Researcher: The binder, an antibody Fv, covers a mostly helical surface of a DUF2007 domain-containing protein, where a hydrophobic patch lies beside charged residues.

The target is: MKELIRTNDAVLLSFAESLMKDAGIGCFIADQDMSILEGSLGLLPRRFLVAEDDADRARRILIDAGLELELRQ

The starting design is: VH: EVQLVQSGAEVKKPGASVKVSCKASGYTFTDHFMHWVRQAPGQGLEWIGYIFPKLGITTYARKFQGRVTMTADTSTSTVYMELSSLRSEDTAVYYCARQAEILFRGLDYWGQGTLVTVSS VL: DVQVTQSPSSLSASVGDRVTITCRSSQSLSYSDDYNGWSWYLHKPGKAPQLLIYEASTRASGVPDRFSGSGSGTDFTLTISSLQPEDFATYYCQQHYLGITTFGQGTKVEIK

Predicted starting complex, target first:
């Protein structure tokens, strides 16, 4: 699995997920109980993951949708 | 209750610009995409684009790229659509329409429409 | 670019008739198995459009059971099982894919 986004912005994660559903790309959001306990302070941000085989296509879609600044290497 | 209230009818000359507003109420404004759709006389519905107010992200139909700009003012829960270099074929009723969810599940609430007339 | 062709462009029908309207996409779009970006709308003169169906087959809130949608790949269908007087209107399909929306040309359903 390849991490594409790390954020506690729930709306941003929902938007990224919606783009993957449009494209037929499986994705996974790794949620942490520590984020809930700490009130989304960013110490344990949520992670947006796709399969490595889909990572390049997923990045292109996210960039084209205006999310380039949210992407990780 | 969800309501979308648009600005009043406009009459413009070719080459001018028009800016139509859409004020939203009854929901969390920044959680929903806002679309713009028009209908010219005797024609079908035509999608112009959308804005996502939370992130300021816009997407425009290819036909309108370079001529349309959408903005949002979160303090007033208002979306604006500005169309420049107007032509007579831009005469239409312009609608704002709310996207039901972040995952596209249709446009569930629509404004009343704004007639824009472009004539010499 | 993806094109959406809706047929027929118009039809005449009587109250109680079954009405079928079809949309075809120029390209087969690959959504996730649990999602579909197709919708149907009803539009009457002087009123805003009304959402009927989303995700190809799911009725919007308050939409009567006589409206149903089906389809996959490139072909999508709206069926009105027993036409009522309030159903005389123009119907539009809508495709949404990766942020881009395309409406069909519309089907005007008129009283015979």
């Amino acid at each position: 699995m390849k991490e594409l986004i790390r954020t506690n912005d729930a709306v941003l994660l929902s938007f990224a997920e919606s783009l993957m559903k449009d494209a037929g790309i499986g994705c996974f959001i790794a949620d942490q109980d520590m984020s809930i306990l700490e009130g989304s302070l960013g110490l344990l941000p949520r992670r947006f993951l796709v399969a490595e085989d889909d990572a390049d296509r997923a990045r292109r879609i996210l960039i084209d949708a205006g999310l380039e600044l949210e992407l990780r290497q | 209750e969800v309501q979308l209230v648009q600005s009043g009818a406009e009459v413009k000359k070719p080459g001018a610009s028009v800016k139509v507003s859409c004020k939203a109420s009854g929901y969390t404004f920044t959680d929903h995409f806002m679309h713009w759709v028009r209908q010219a006389p005797g024609q079908g519905l035509e999608w112009i684009g959308y804005i996502f107010p939370k992130l300021g992200i816009t997407t425009y139909a290819r036909k309108f790229q370079g001529r349309v700009t959408m903005t949002a003012d979160t303090s007033t829960s208002t979306v604006y659509m500005e169309l420049s270099s107007l032509r007579s074929e831009d005469t239409a009723v312009y609608y704002c329409a709310r996207q039901a969810e972040i995952l596209f599940r249709g446009l569930d609430y629509w404004g009343q429409g704004t007639l824009v007339t472009v004539s010499s | 670019d993806v094109q959406v062709t809706q047929s027929p462009s118009s039809l005449s029908a009587s109250v109680g008739d079954r009405v079928t309207i079809t949309c075809r996409s120029s390209q087969s779009l690959s959504y996730s198995d649990d999602y579909n970006g197709w919708s149907w709308y009803l539009h009457k003169p002087g009123k805003a459009p009304q959402l009927l169906i989303y995700e190809a087959s799911t009725r919007a809130s308050g939409v009567p059971d006589r409206f149903s949608g089906s389809g996959s790949g490139t072909d999508f269908t709206l069926t009105i099982s027993s036409l009522q007087p309030e159903d005389f209107a123009t119907y539009y399909c809508q495709q949404h894919y990766l942020g881009i929306t395309t409406f069909g040309q519309g089907t005007k359903v008129e009283i015979k």

With each chain numbered sequentially, how do they meet?

Modeller: All structures and outcomes here are computed predictions, and real binding may differ. The heavy-chain loops cover target V11, S14 and F15 and reach S18, K21 and G66. The light-chain loops meet target K21 through G24. This design is the current lead, on which each mutant is built until another displaces it.

Researcher: What does heavy-chain F33I/I57V with light-chain Y31D/Y35K do?

Modeller: It is predicted to be very harmful. In the lead, heavy-chain F33 and I57 touch target F15 and G66, while the two light-chain tyrosines rest against target D22 and K21. Losing three rings may cost packing, but the mutant has no reliable pose, so its contacts are unknown.

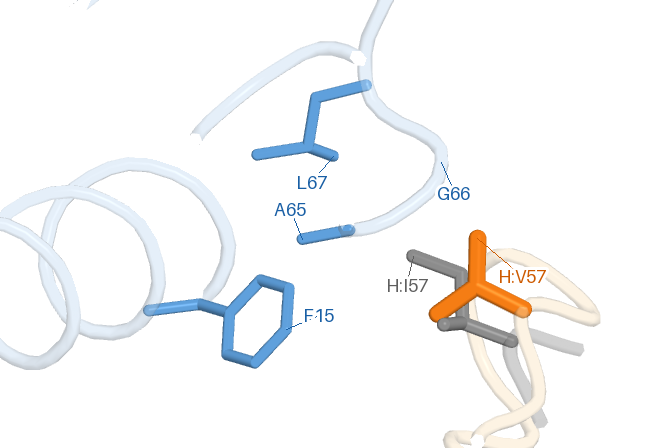
Heavy-chain I57V, with the old side chain gray, the new orange, and target F15, A65, G66 and L67 blue. In every panel, a dashed line is a polar contact in that particular model; the text follows the consensus of the predictions, so the two can differ.

Researcher: And heavy-chain I57A with light-chain T101W?

Modeller: This is a far poorer predicted binder. Alanine shortens the side chain that meets target G66, and tryptophan adds bulk where there is no steady target contact. Without a trustworthy pose, the cause stays open.

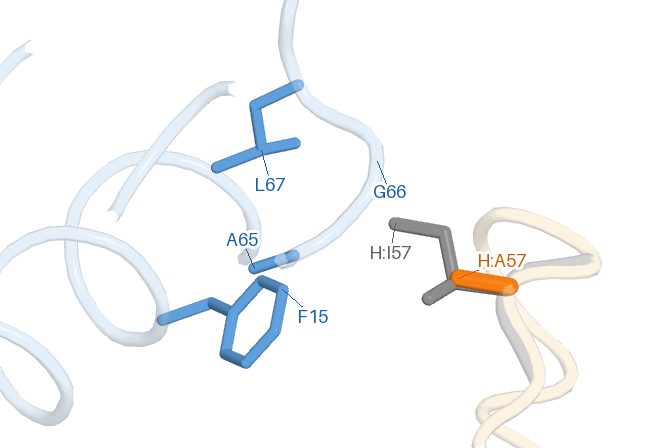
Heavy-chain I57A, overlaid on the lead's pose near target F15 and G66.

Researcher: What about heavy-chain H32Y/I57A?

Modeller: It underperforms badly in silico and cannot be placed confidently. Heavy-chain H32 has no stable contact to lose, which casts suspicion on I57A in this background, though that replacement is not isolated.

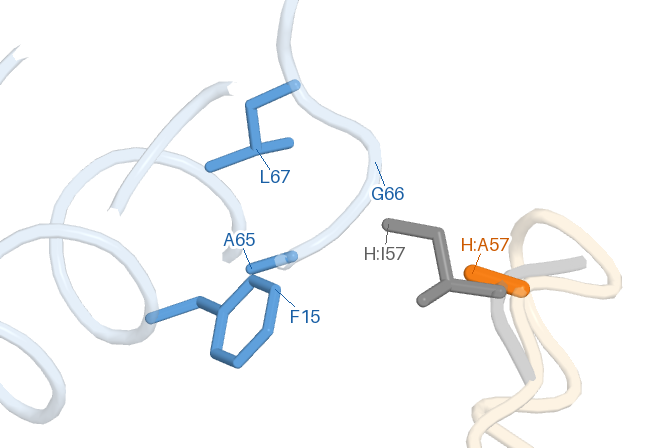
Heavy-chain I57A, superimposed on the lead beside target A65, G66 and L67.

Researcher: And heavy-chain F33L/I57A?

Modeller: That pair is predicted to be harmful. Both side chains stay hydrophobic but shrink, where the originals touch target F15 and G66. The new pose is too uncertain to say which matters.

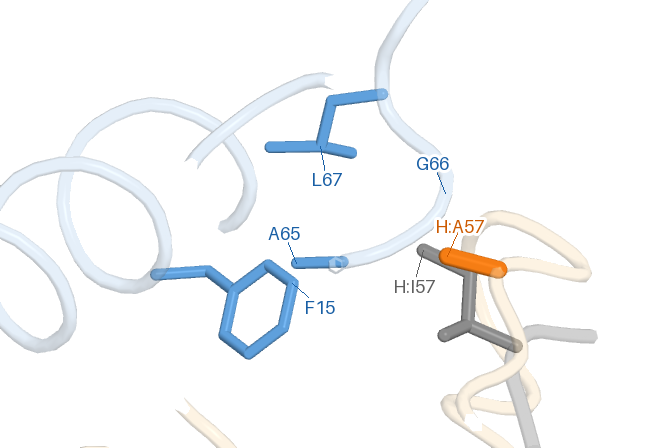
Heavy-chain I57A with target F15, A65, G66 and L67.

Researcher: How does heavy-chain K54L with light-chain Y35E fare?

Modeller: It is a poorer predicted binder. The original lysine lies against target V11 and the tyrosine against target K21. Glutamate could in principle pair with that target lysine, but no dependable pose supports this.

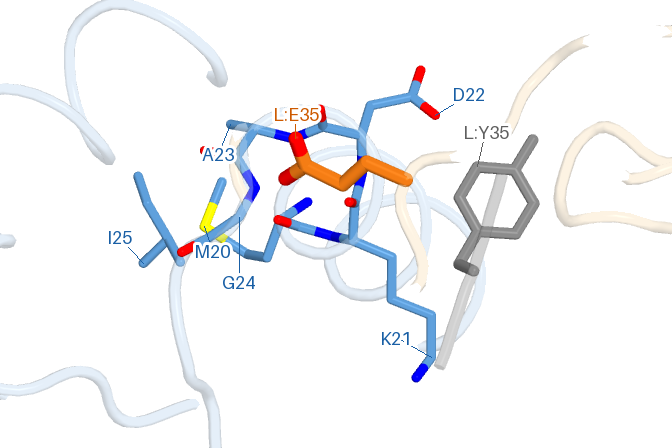
Light-chain Y35E, overlaid on the lead's pose near target K21 and D22.

Researcher: What of heavy-chain F33V with light-chain S30L/Y31D/S32K?

Modeller: It underperforms severely in silico, with no settled pose. The rings touching target F15 and D22 go, as do serines whose backbones hydrogen-bond to target G24 and K21. Larger side chains might disturb that close backbone pairing.

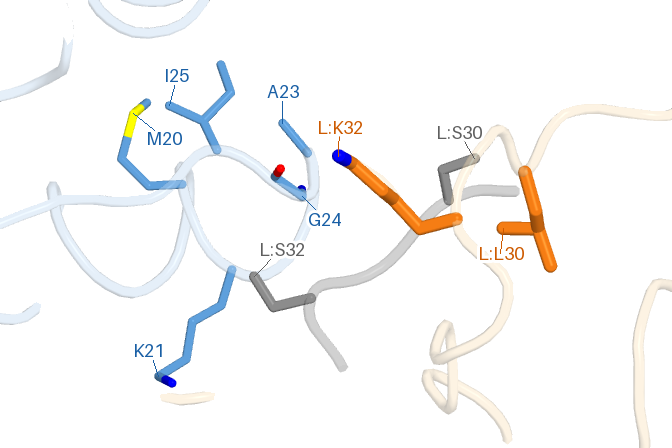
Light-chain S30L/S32K, superimposed on the lead beside target K21 and G24.

Researcher: And heavy-chain F33K/F52H/F104K with light-chain Y35N?

Modeller: This mutant is predicted to be very harmful. Heavy-chain F33 and F52 both meet target F15 in the lead, and charged or polar substitutes plausibly suit that greasy surface poorly. With four replacements and no credible pose, this remains an inference.

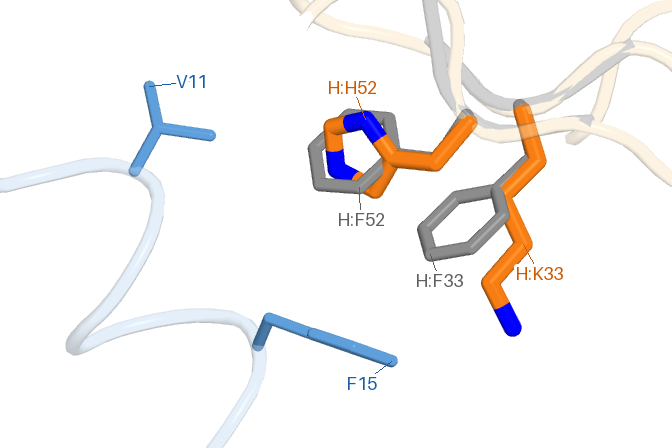
Heavy-chain F33K/F52H, overlaid on the lead's pose near target V11 and F15.

Researcher: What happens with light-chain Y31D/Y35E?

Modeller: It is a much poorer predicted binder, and its placement is unresolved. Two acids replace the rings lying against target D22 and K21. Lost packing and repulsion from target D22 could both contribute.

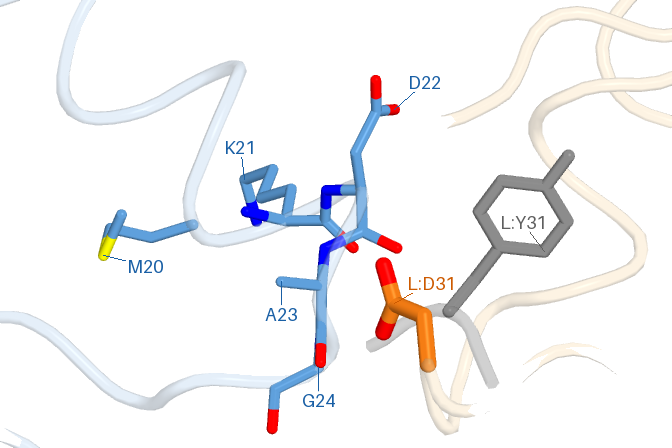
Light-chain Y31D, superimposed on the lead beside target K21 and D22.

Researcher: And heavy-chain K54L with light-chain S32E?

Modeller: It is predicted to be harmless, about level with the current lead, which stays. Leucine keeps the lysine's contact with target V11, while glutamate loses the serine's hydrogen bonds and packing with target K21. The binder sits differently, which may offset that loss.

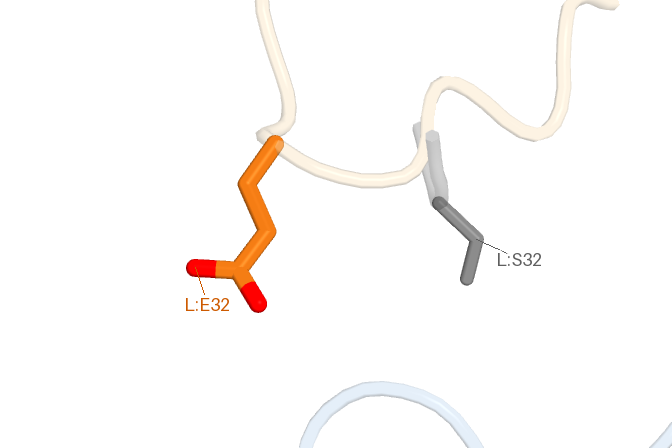
Light-chain S32E, with the old binder laid onto the new pose and no target residue close enough to draw.

Researcher: How about light-chain S30T/Y31S/S32Y/Y35F?

Modeller: It underperforms in silico. These replacements redistribute bulk along the loop that meets target K21, D22 and G24. That may spoil the fit, but the new contacts cannot be assigned.

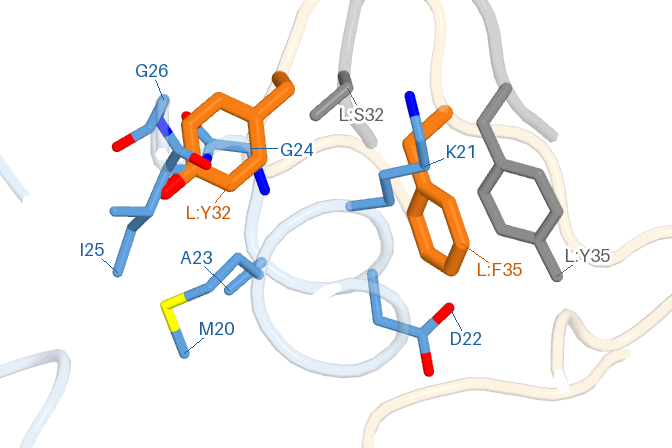
Light-chain S32Y/Y35F, overlaid on the lead's pose near target K21, D22 and G24.

Researcher: And heavy-chain H32Y/F33L?

Modeller: This is a far better predicted binder and becomes the current lead. Heavy-chain Y32, like the histidine, makes no steady contact, and L33 only grazes target F15, where the phenylalanine packed. The gains lie elsewhere: heavy-chain L55 now meets target L12 and F15, and heavy-chain I57 reaches target L67. The pair may let the neighbouring loop settle onto the hydrophobic patch, though neither replacement can take sole credit.

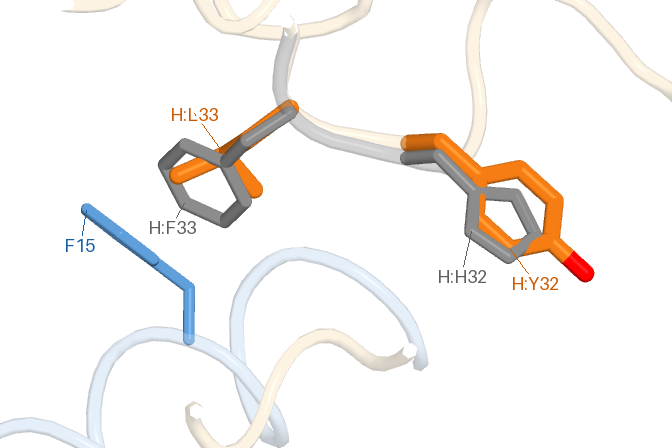
Heavy-chain H32Y/F33L with target F15.

Researcher: What does heavy-chain K54E/I102E with light-chain Y31A/Y35I do?

Modeller: It is predicted to be highly harmful, leaving no reliable pose. Heavy-chain K54 touches target V11, and heavy-chain I102 covers target V11, S14 and F15. Burying acids there is probably costly, and the light-chain rings against target D22 and K21 disappear too.

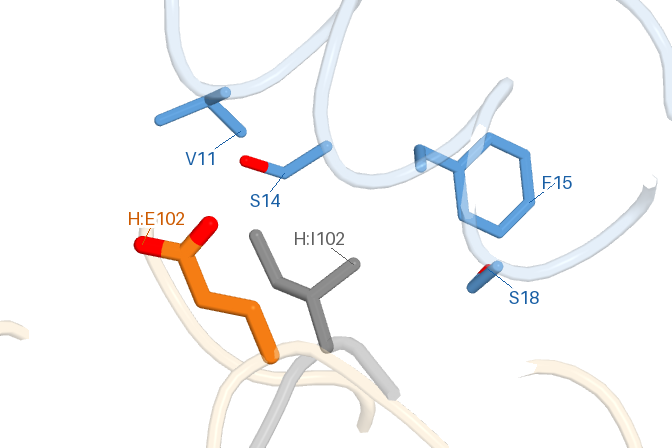
Heavy-chain I102E, superimposed on the lead beside target V11, S14 and F15.

Researcher: And heavy-chain K54M with light-chain S30W/Y31D/L98R?

Modeller: It underperforms heavily in silico. Light-chain L98 nestles against target D22, A23 and I61, with a backbone hydrogen bond to that aspartate. Arginine may fit this partly nonpolar site badly, but the pose is uncertain and three other replacements accompany it.

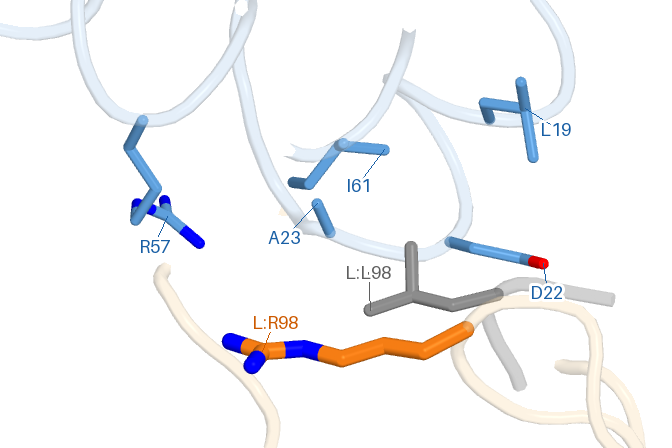
Light-chain L98R, overlaid on the lead's pose near target D22, A23 and I61.

Researcher: What about heavy-chain I57A/A100L with light-chain Y35N/T101W?

Modeller: It outperforms the current lead in silico, and all four replacements carry forward. Heavy-chain A57 touches target F15 and A65, where isoleucine touched F15 and L67. Light-chain N35 gives up the contact with target K21, and neither heavy-chain L100 nor light-chain W101 engages the target steadily.

As the pose shifts, heavy-chain K54 forms a salt bridge with target D9, and heavy-chain D31 and L33 settle against target V11 and F15. Heavy-chain L55, I102 and L103 lose target L12, V11 and K21, respectively. The repositioning may explain the gain. I57A, Y35N and T101W all appear in poorer mutants too, so their effects seem to depend on context.

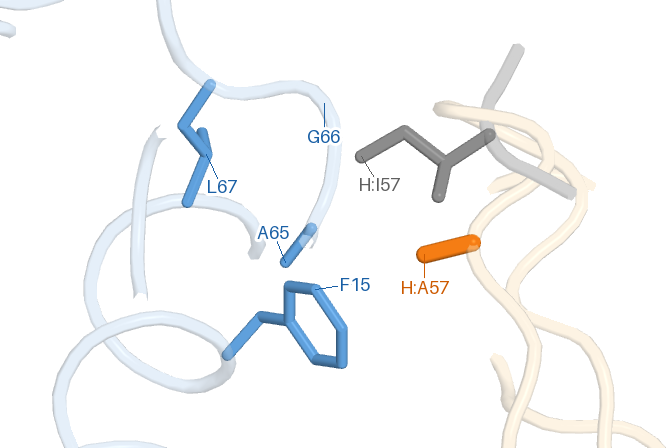
Heavy-chain I57A beside target F15, A65, G66 and L67.

Researcher: How does heavy-chain D31Y/L103N fare?

Modeller: It is a poorer predicted binder. Tyrosine retains the aspartate's contact with target V11. The leucine, however, lies along target S14, E17 and S18, whereas asparagine only brushes the first two. Lost packing along the helix is the likelier cause.

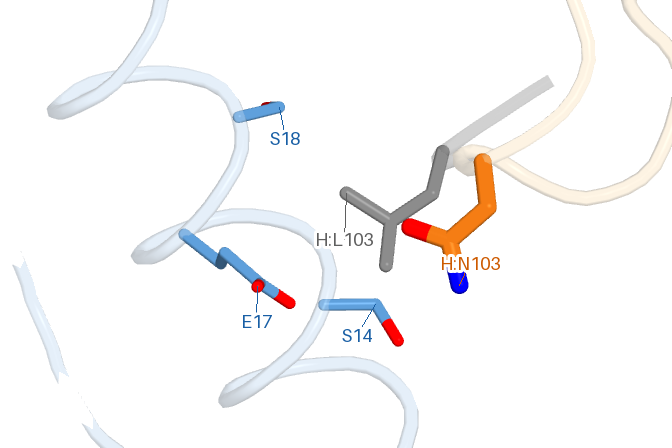
Heavy-chain L103N with target S14, E17 and S18.

Researcher: And heavy-chain L103S with light-chain G99L?

Modeller: The pair is predicted to be very harmful. Serine hardly reaches target S18, and the light-chain leucine trades glycine's backbone hydrogen bond to target D22 for contacts with target L19, D64 and A65. The binder shifts, bringing heavy-chain Y50 onto target F15 while heavy-chain L33 and L55 come away from it. The new contacts apparently fail to repay those lost.

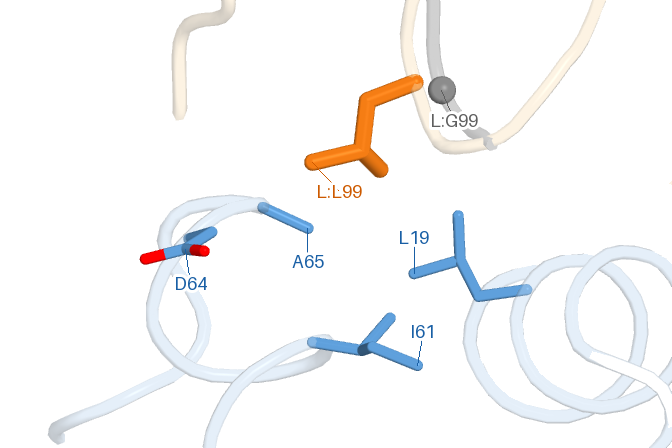
Light-chain G99L near target L19, D64 and A65, with the old binder laid onto the new pose.

Researcher: What of heavy-chain D31E/Y50T/L55W/I102V?

Modeller: It is a far poorer predicted binder. In the lead, heavy-chain L55 fits against target F15 and L67, and heavy-chain I102 against target S14 and F15. Tryptophan might crowd one site and valine underfill the other, but no convincing pose confirms either idea.

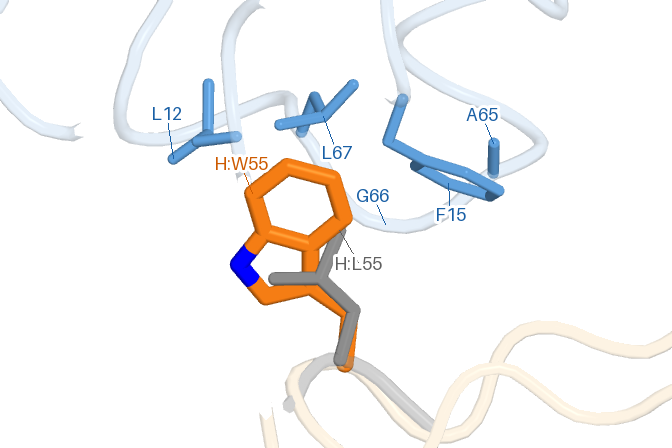
Heavy-chain L55W, superimposed on the lead beside target L12, F15 and L67.

Researcher: Which design comes out best overall?

Modeller: The one carrying heavy-chain H32Y/F33L/I57A/A100L and light-chain Y35N/T101W. It is a far better predicted binder than the start, with an interface modelled at moderate confidence.

Its sequence is: VH: EVQLVQSGAEVKKPGASVKVSCKASGYTFTDYLMHWVRQAPGQGLEWIGYIFPKLGATTYARKFQGRVTMTADTSTSTVYMELSSLRSEDTAVYYCARQLEILFRGLDYWGQGTLVTVSS VL: DVQVTQSPSSLSASVGDRVTITCRSSQSLSYSDDNNGWSWYLHKPGKAPQLLIYEASTRASGVPDRFSGSGSGTDFTLTISSLQPEDFATYYCQQHYLGIWTFGQGTKVEIK

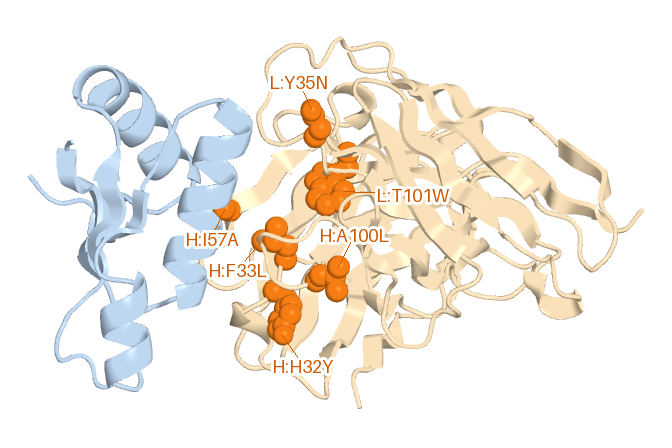
The whole final complex, with the target pale blue, the binder pale orange and side chains that differ from the start as orange spheres.

Researcher: So what does this target want from a binder?

Modeller: The predictions favor a hydrophobic surround for target F15, supplied by heavy-chain L33, F52, L55, A57 and I102, where fit seems to matter more than size. At its edge, heavy-chain D31, F52 and K54 cover target V11, and the lysine pairs with target D9. They also favor leucine at heavy-chain position 103, along target S14, E17 and S18. Target D22 takes packing from light-chain L98 and hydrogen bonds from light-chain H96 and the backbone of light-chain G99.

They disfavor charges at heavy-chain positions 33 and 102, small polar residues at heavy-chain 103, and added bulk at heavy-chain 55 or light-chain 99. Light-chain Y31 also seems worth keeping, since every mutant replacing it underperforms in silico, although it is not among the final contacts. Every mutant combines several replacements, so each of these preferences is an inference.